# Fitting a nanobody to a bacterial DUF559 protein

This site on a bacterial DUF559 domain-containing protein mixes oily side chains with charged ones and exposed backbone. A binder has to cover the nonpolar surface while leaving the polar groups either a partner or access to water. Every structure and binding outcome here comes from prediction, and none from measurement.

The target sequence: MKENKSITKTKKSRQTAAKQPVRDVFTVICKTDLKVECVKEFKFHPVRKWRFDYAIPEHKIALEVEGGVWTGGRHTSPKGFLGDIEKYNTATLMGWRVFRTTPDDLYKKKTLDLIKTAISG

The starting nanobody: QVQLQESGGGLVQAGGSLRLSCAASGYTSSIIVYAWYRQAPGKEREFVAAINSEDVTFYADSVKGRFTISRDNAKNTVYLQMNSLKPEDTAVYYCAALGTRRGLLQTYWGQGTQVTVSS

The two are predicted to dock like this:
């Protein structure tokens, strides 16, 4: 997210007292609790504009946060769906382990434990 | 949709304690994480502590062992107990809440409360 949300923040540079850069809570938790560097919006391909929502590059771990699940998040575009297939197959070929979560689950113990397990293996 | 109001800041001598409170109102059932951040003059806003919906807590290394985050769900209030305060803890402390709306994660901020630790 970055730019123009509620009070303080978002896409451009015009912001309030909560102005950037504010360290994303998930990346901070990775550093403090899991002792790994986590990068938000990580560009994993040298040419294509593909990014993971979060990545722990040292371990080739990616985490995608799937928004819009309960809004009927059907594939509304065949091109978007097909593009996601290519992105994730390519990530797999490059050695990435891509995990999925939802916004509601992102900070729950089950997600953190999943990442912790992946780091160990 | 969510409003946050901090209280409890003030002036305290080094070695002392303060307890900050953050009262949440509005659609608080959507909140999945409460966090405290702080910003000293001339510095970037930095993470202090967080607590998730399962009461699991997280702390910055600089405050671990001295600060305790907690919450009271009945009062929709999150607390930061700050012990063994140092002049380096002087900052405006901000409450943040991360909530979901329509499948998207949004961050809400309070207006901040000043904590000043004198030597």
């Amino acid at each position: 997210m970055k730019e123009n949300k509620s009070i303080t923040k978002t896409k451009k540079s015009r912001q309030t007292a909560a102005k950037q850069p504010v360290r994303d809570v998930f990346t901070v938790i990775c550093k403090t609790d899991l002792k790994v560097e986590c990068v938000k919006e990580f560009k994993f391909h040298p040419v294509r504009k593909w990014r993971f929502d979060y990545a722990i590059p040292e371990h080739k771990i990616a985490l995608e946060v799937e928004g819009g699940v309960w809004t009927g998040g059907r594939h509304t575009s065949p091109k978007g769906f097909l593009g996601d297939i290519e992105k994730y197959n390519t990530a797999t070929l490059m050695g990435w382990r891509v995990f999925r979560t939802t916004p509601d689950d992102l900070y729950k113990k089950k997600t953190l434990d999943l990442i912790k397990t992946a780091i160990s293996g | 949709q969510v409003q946050l109001q901090e209280s409890g800041g003030g002036l305290v001598q080094a070695g002392g304690s303060l307890r900050l409170s953050c009262a949440a109102s509005g659609y608080t059932s959507s909140i999945i994480v409460y966090a405290w951040y702080r910003q000293a003059p001339g510095k970037e806003r930095e993470f202090v502590a967080a607590i998730n919906s399962e009461d699991v807590t997280f702390y910055a290394d600089s405050v671990k062992g001295r600060f305790t985050i907690s919450r009271d769900n009945a009062k929709n209030t999150v607390y930061l107990q700050m012990n063994s305060l140092k002049p380096e803890d002087t900052a405006v402390y901000y409450c943040a809440a991360l909530g979901t709306r329509r499948g998207l994660l949004q961050t809400y901020w309070g207006q901040g409360t000043q904590v000043t630790v004198s030597s």

Numbering runs sequentially along each chain and follows no antibody scheme. At the start, the binder's framework lies against target Val22, Val25 and Val28. Its three binding loops, CDR1 to CDR3, meet around target Tyr107, with CDR2 also reaching Ile29 and Leu112, and CDR3 reaching Pro103 and Asp104. Each mutant is made from the running best and compared with it, and only improvements carry forward.

## 1. What is the predicted binding outcome of p.Tyr59Thr?

No meaningful shift. Tyr59 in CDR2 only grazes target Thr32, and the smaller threonine does the same, so the ring appears to add little to the interface. The starting design remains the running best.

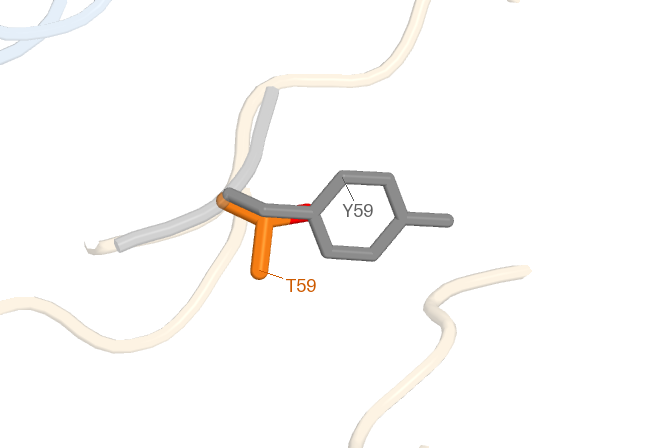
In this view of p.Tyr59Thr, the old side chain is gray and the new one orange, while target residues, blue in close-ups, are too distant to be drawn. Each close-up shows one of several predicted models, with close polar atoms joined by dashes; the text counts only contacts that most of the models share.

## 2. Which direction does predicted binding move with p.Leu105Tyr?

Downward. Leu105 in CDR3 brushes target Pro103, Leu106 and Tyr107, whereas the tyrosine mutant cannot be placed reliably on the target. A rigid ring may fit this nonpolar patch less well than leucine does.

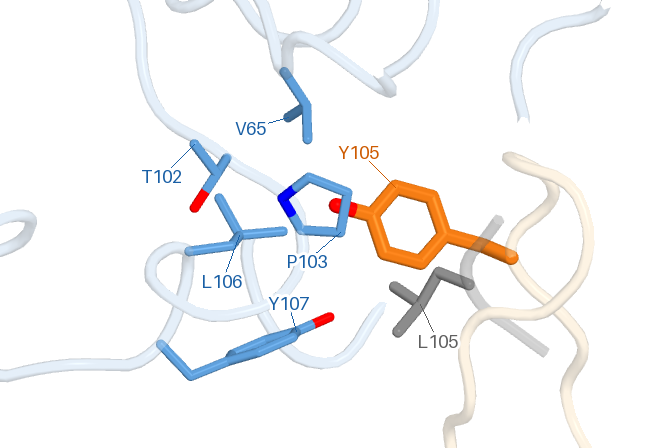
The p.Leu105Tyr mutation is shown with target Val65, Pro103, Leu106 and Tyr107.

## 3. Do p.Asn52Tyr and p.Tyr59Asn render the nanobody less effective at binding?

Yes, far less effective by prediction. In CDR2, Asn52 hydrogen-bonds to the backbone of target Tyr107, and Tyr59 skims target Thr32. The mutant has no dependable pose. Since position 59 tolerates threonine, suspicion falls on replacing the short amide at 52 with a ring, though neither mutation is tested alone.

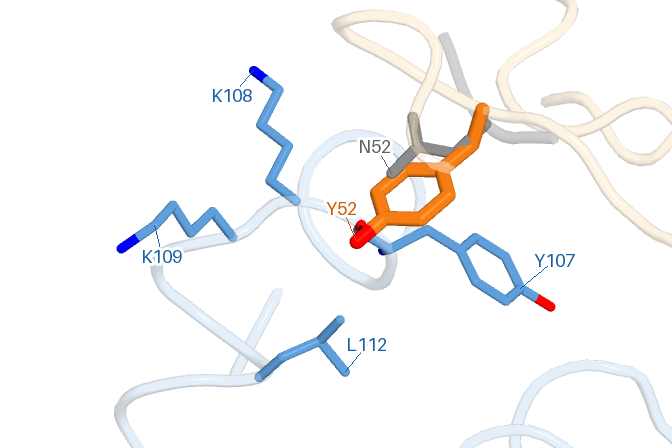
The p.Asn52Tyr mutation appears beside target Tyr107, Lys108, Lys109 and Leu112.

## 4. What is the modelled outcome of p.Val33Trp with p.Thr100Tyr?

A large reduction in predicted binding. Val33 in CDR1 rests against target Tyr107, while Thr100 in CDR3 contacts target Pro103 and Asp104 and hydrogen-bonds to the latter. With both enlarged, no convincing arrangement emerges. Crowding is plausible, but either ring or both could be responsible.

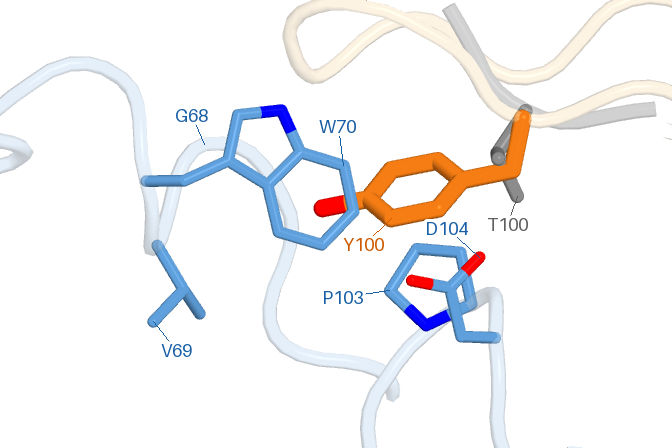
The p.Thr100Tyr mutation is laid onto the earlier design's pose, near target Trp70, Pro103 and Asp104.

## 5. Which way does computed binding move with p.Phe58Trp and p.Thr100Val?

Upward. Trp58 in CDR2 covers target Ile29, Asp33 and Leu112, just as phenylalanine does. Val100 stays against target Pro103 and Asp104 but gives up threonine's hydrogen bond.

Valine is nearly the shape of threonine, with a methyl in place of the hydroxyl, and a hydrogen bond does not always repay the cost of stripping water from its partners. This pair alone cannot show which mutation helps. Both enter the running best.

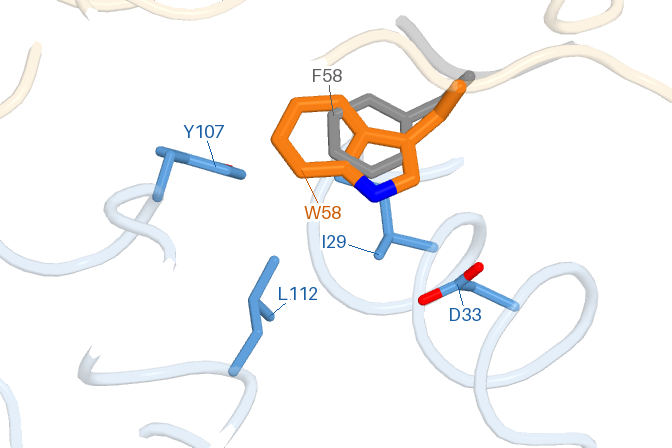
The p.Phe58Trp mutation is shown with target Ile29, Asp33, Tyr107 and Leu112.

## 6. Does p.Ile32Val make the nanobody less effective at binding?

No, it is predicted to be more effective. In the running best, Ile32 of CDR1 only lightly touches target Pro103, Asp104 and Tyr107, and valine, one carbon smaller, does likewise. The contacts do not explain the gain. Val32 carries forward.

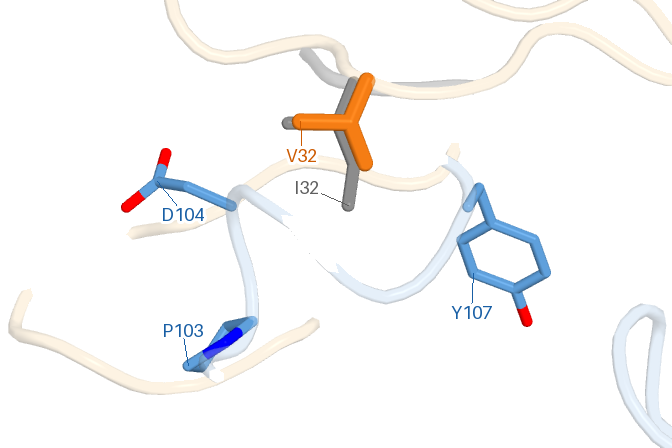
Target Pro103, Asp104 and Tyr107 are drawn around p.Ile32Val.

## 7. What does p.Trp58Phe do to predicted binding?

It brings no meaningful shift. Both rings lie against target Ile29, Asp33 and Leu112, and in the mutant, binder Val32 and Leu105 also settle onto target Tyr107. Because this reversal costs so little, p.Thr100Val is the likelier source of the gain in mutant 5. The running best keeps Trp58.

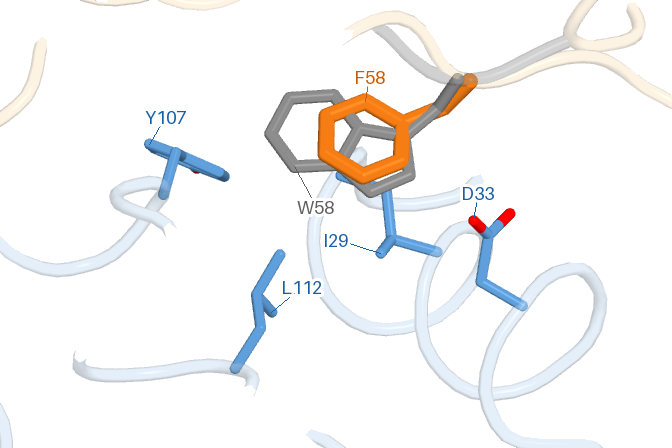
The p.Trp58Phe mutation appears with target Ile29, Asp33, Tyr107 and Leu112.

## 8. Which direction does modelled binding take with p.Val32Trp?

Sharply downward. Binder Val32 sits at the fringe of target Pro103, Asp104 and Tyr107, and with tryptophan there the nanobody's placement becomes uncertain. Light contact need not mean spare room: the double ring may be too large for this part of CDR1.

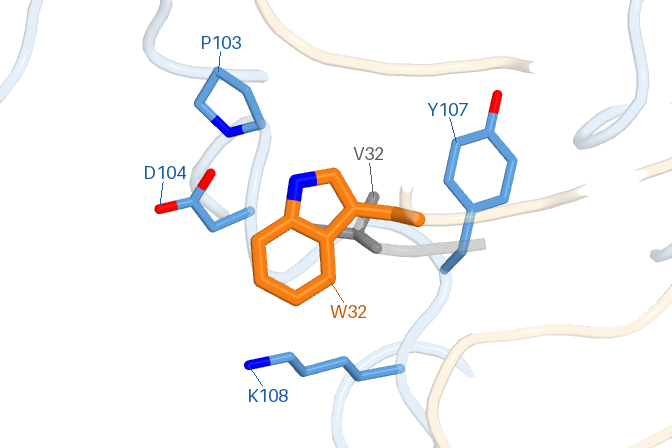
The p.Val32Trp mutation is shown near target Pro103, Asp104, Tyr107 and Lys108.

## 9. Does p.Val32Phe render the nanobody less effective at binding?

Yes, much less effective in the prediction. Binder Phe32 presses on target Pro103 and Asp104, which valine only brushes, but binder Val100 loses its contact with Asp104. The ring seems to compete with CDR3 for the same surface. All four residues tried at position 32 fit a preference for a small side chain.

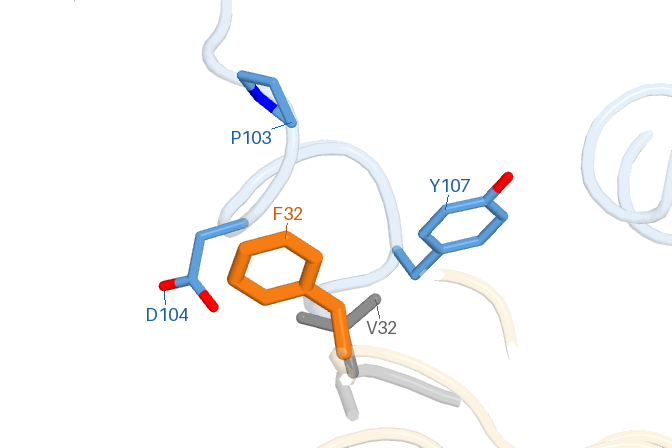
Target Pro103, Asp104 and Tyr107 are drawn beside p.Val32Phe.

## 10. What is the computed binding outcome of p.Leu98Tyr?

A reduction. Leu98 in CDR3 lies against target Val25 and Tyr107. Tyrosine keeps both contacts and adds a hydrogen bond to the Val25 backbone, while binder Val32 and Leu105 close onto Tyr107. The pose also shifts, suggesting that making room for the ring costs more than the added contacts return.

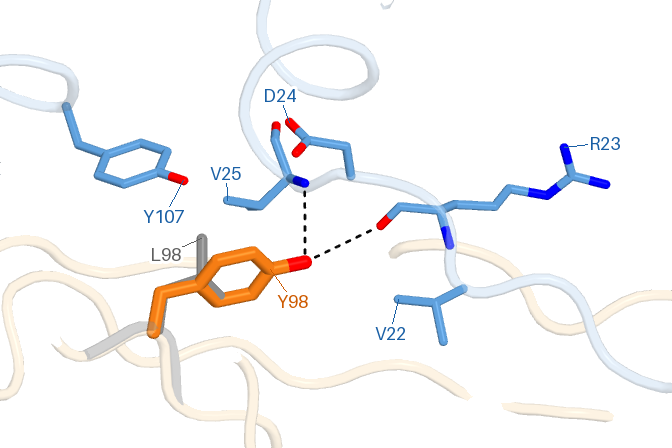
For p.Leu98Tyr, the old binder is laid onto the new pose, with target Val22 through Val25 and Tyr107.

## 11. Which way does predicted binding move with p.Leu98Val?

Upward. Valine preserves leucine's contacts with target Val25 and Tyr107, and others form elsewhere: binder Val32 meets target Tyr107, binder Val33 meets target Val25, and framework Phe47 meets target Thr32. A shorter side chain probably lets the surrounding surfaces seat more closely, which would also account for tyrosine's poorer showing. Val98 joins the running best.

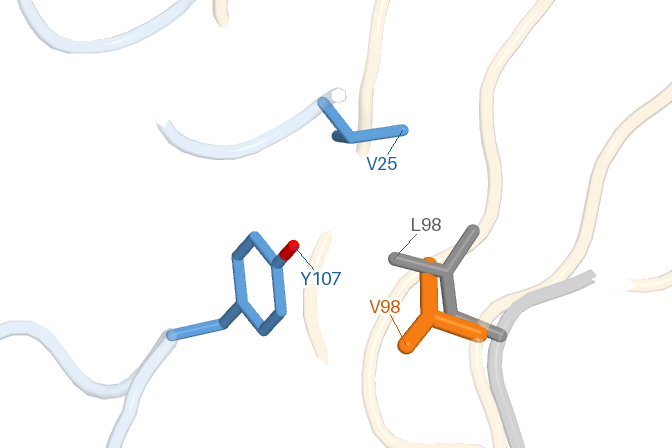
The p.Leu98Val mutation is shown with target Val25 and Tyr107.

## 12. Do p.Val33Met and p.Arg102Thr leave the nanobody less effective at binding?

Yes, it is expected to be less effective. Binder Met33 retains valine's contacts with target Val25 and Tyr107, but binder Phe47 parts from target Thr32, and binder Val98 from Val25. In CDR3, Arg102 grazes target Trp70 and Thr71, whereas threonine makes no lasting contact. The longer methionine may prop the surfaces apart, although the two mutations' effects cannot be separated.

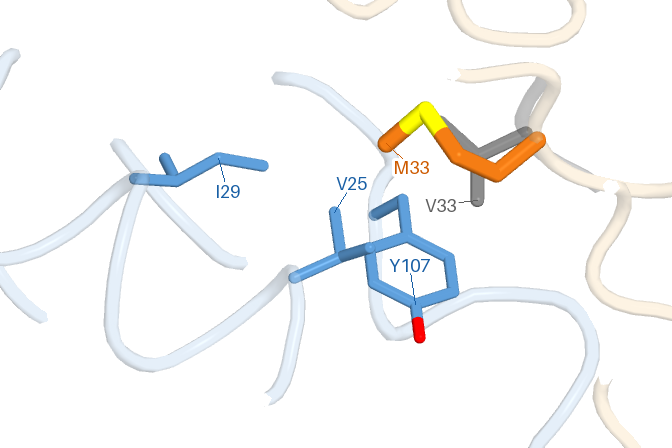
The p.Val33Met mutation appears beside target Val25, Ile29 and Tyr107.

## 13. What is the predicted binding outcome of p.Trp58Met with p.Leu105Lys?

A reduction. Binder Met58 still reaches target Ile29 and Asp33 but loses Leu112. Binder Leu105 rests on target Pro103; lysine instead lies along target Leu106 and Tyr107, forms a salt bridge with target Asp24 and hydrogen-bonds to target Tyr54. It also brings its positive charge near target Lys40. That repulsion, the cost of taking a charge out of water, or the lost ring at 58 could each outweigh the new polar bonds.

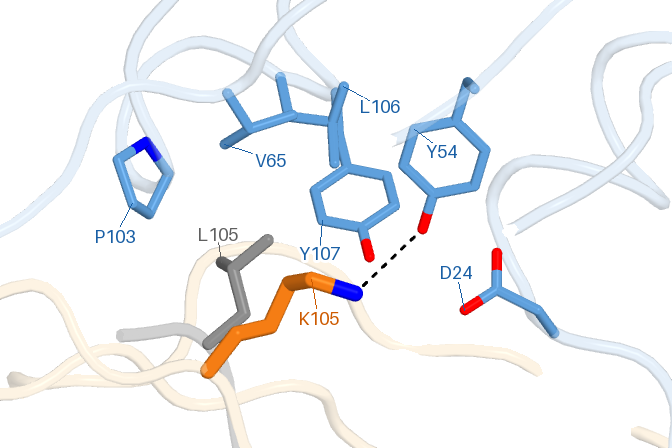
The p.Leu105Lys mutation is shown with target Asp24, Tyr54, Pro103, Leu106 and Tyr107.

## 14. Where does computed binding go with p.Trp58Phe and p.Arg101Ile?

Nowhere; it stays about flat. Phenylalanine again matches tryptophan's contacts with target Ile29, Asp33 and Leu112. At CDR3 position 101, neither arginine nor isoleucine engages the target consistently, which may be why removing the charge is tolerated. Neither mutation is kept.

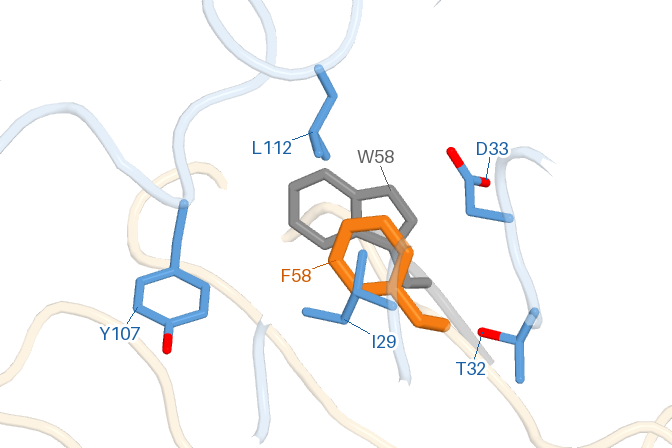
Target Ile29, Thr32, Asp33, Tyr107 and Leu112 are drawn around p.Trp58Phe.

## 15. Does p.Trp58Phe alone make the running best less effective at binding?

No, it is predicted to be about equally effective. Either ring spans target Ile29, Asp33 and Leu112, so tryptophan's extra bulk appears unnecessary. The result also suggests that p.Arg101Ile is close to neutral in the previous mutant. Trp58 stays.

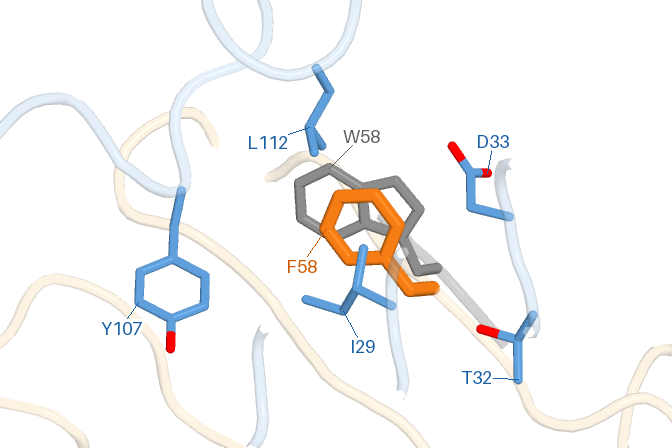
The p.Trp58Phe mutation appears with target Ile29, Thr32, Asp33, Tyr107 and Leu112.

## 16. What is the modelled binding outcome of p.Val33Ile?

No meaningful shift. Isoleucine sits against target Val25 and Tyr107 as valine does. Both branch close to the backbone, and this CDR1 position seems to accept the extra carbon without profiting from it. Val33 stays.

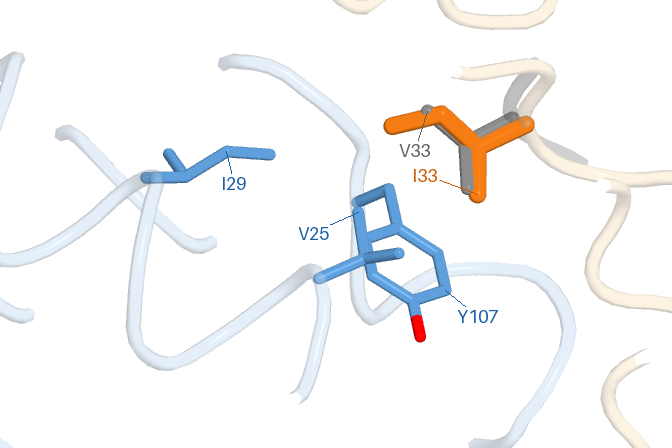
The p.Val33Ile mutation is shown beside target Val25, Ile29 and Tyr107.

## Which design comes out best?

Mutant 11 does, with predicted binding far better than the starting design's and a confidently modelled interface. It carries p.Ile32Val, p.Phe58Trp, p.Leu98Val and p.Thr100Val.

Its sequence: QVQLQESGGGLVQAGGSLRLSCAASGYTSSIVVYAWYRQAPGKEREFVAAINSEDVTWYADSVKGRFTISRDNAKNTVYLQMNSLKPEDTAVYYCAAVGVRRGLLQTYWGQGTQVTVSS

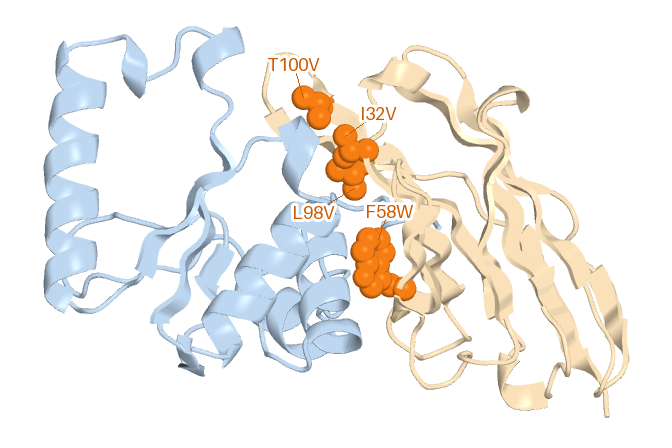
The whole final complex shows the target in pale blue and the binder in pale orange, with side chains that differ from the start as orange spheres.

## What does this target want from a binder?

The predictions favor compact, nonpolar side chains around target Val25, Pro103 and Tyr107. That means valine at binder positions 32, 98 and probably 100, and valine or isoleucine at 33. At binder position 58, phenylalanine and tryptophan serve about equally over target Ile29, Asp33 and Leu112. Leucine is the best-supported choice at binder position 105, while 59 and 101 each tolerate a substitution.

The best model also keeps hydrogen bonds from binder Tyr37, Asn52 and Glu54 to the backbone of target Arg23, Tyr107 and Lys109, respectively. Framework Tyr37, Arg45 and Trp109 cover target Val22, framework Phe47 covers target Val28 and Thr32, and binder Asp61 pairs with target Lys35. None of these binder residues is mutated alone, so their importance is inferred mainly from the structure.

The predictions disfavor aromatic rings at binder positions 32, 98 and 105. Paired mutations also cast doubt on rings at 33, 52 and 100, methionine at 33 or 58, and lysine at 105. Overall, they favor a close fit across the whole interface over extra contacts won by a single larger side chain.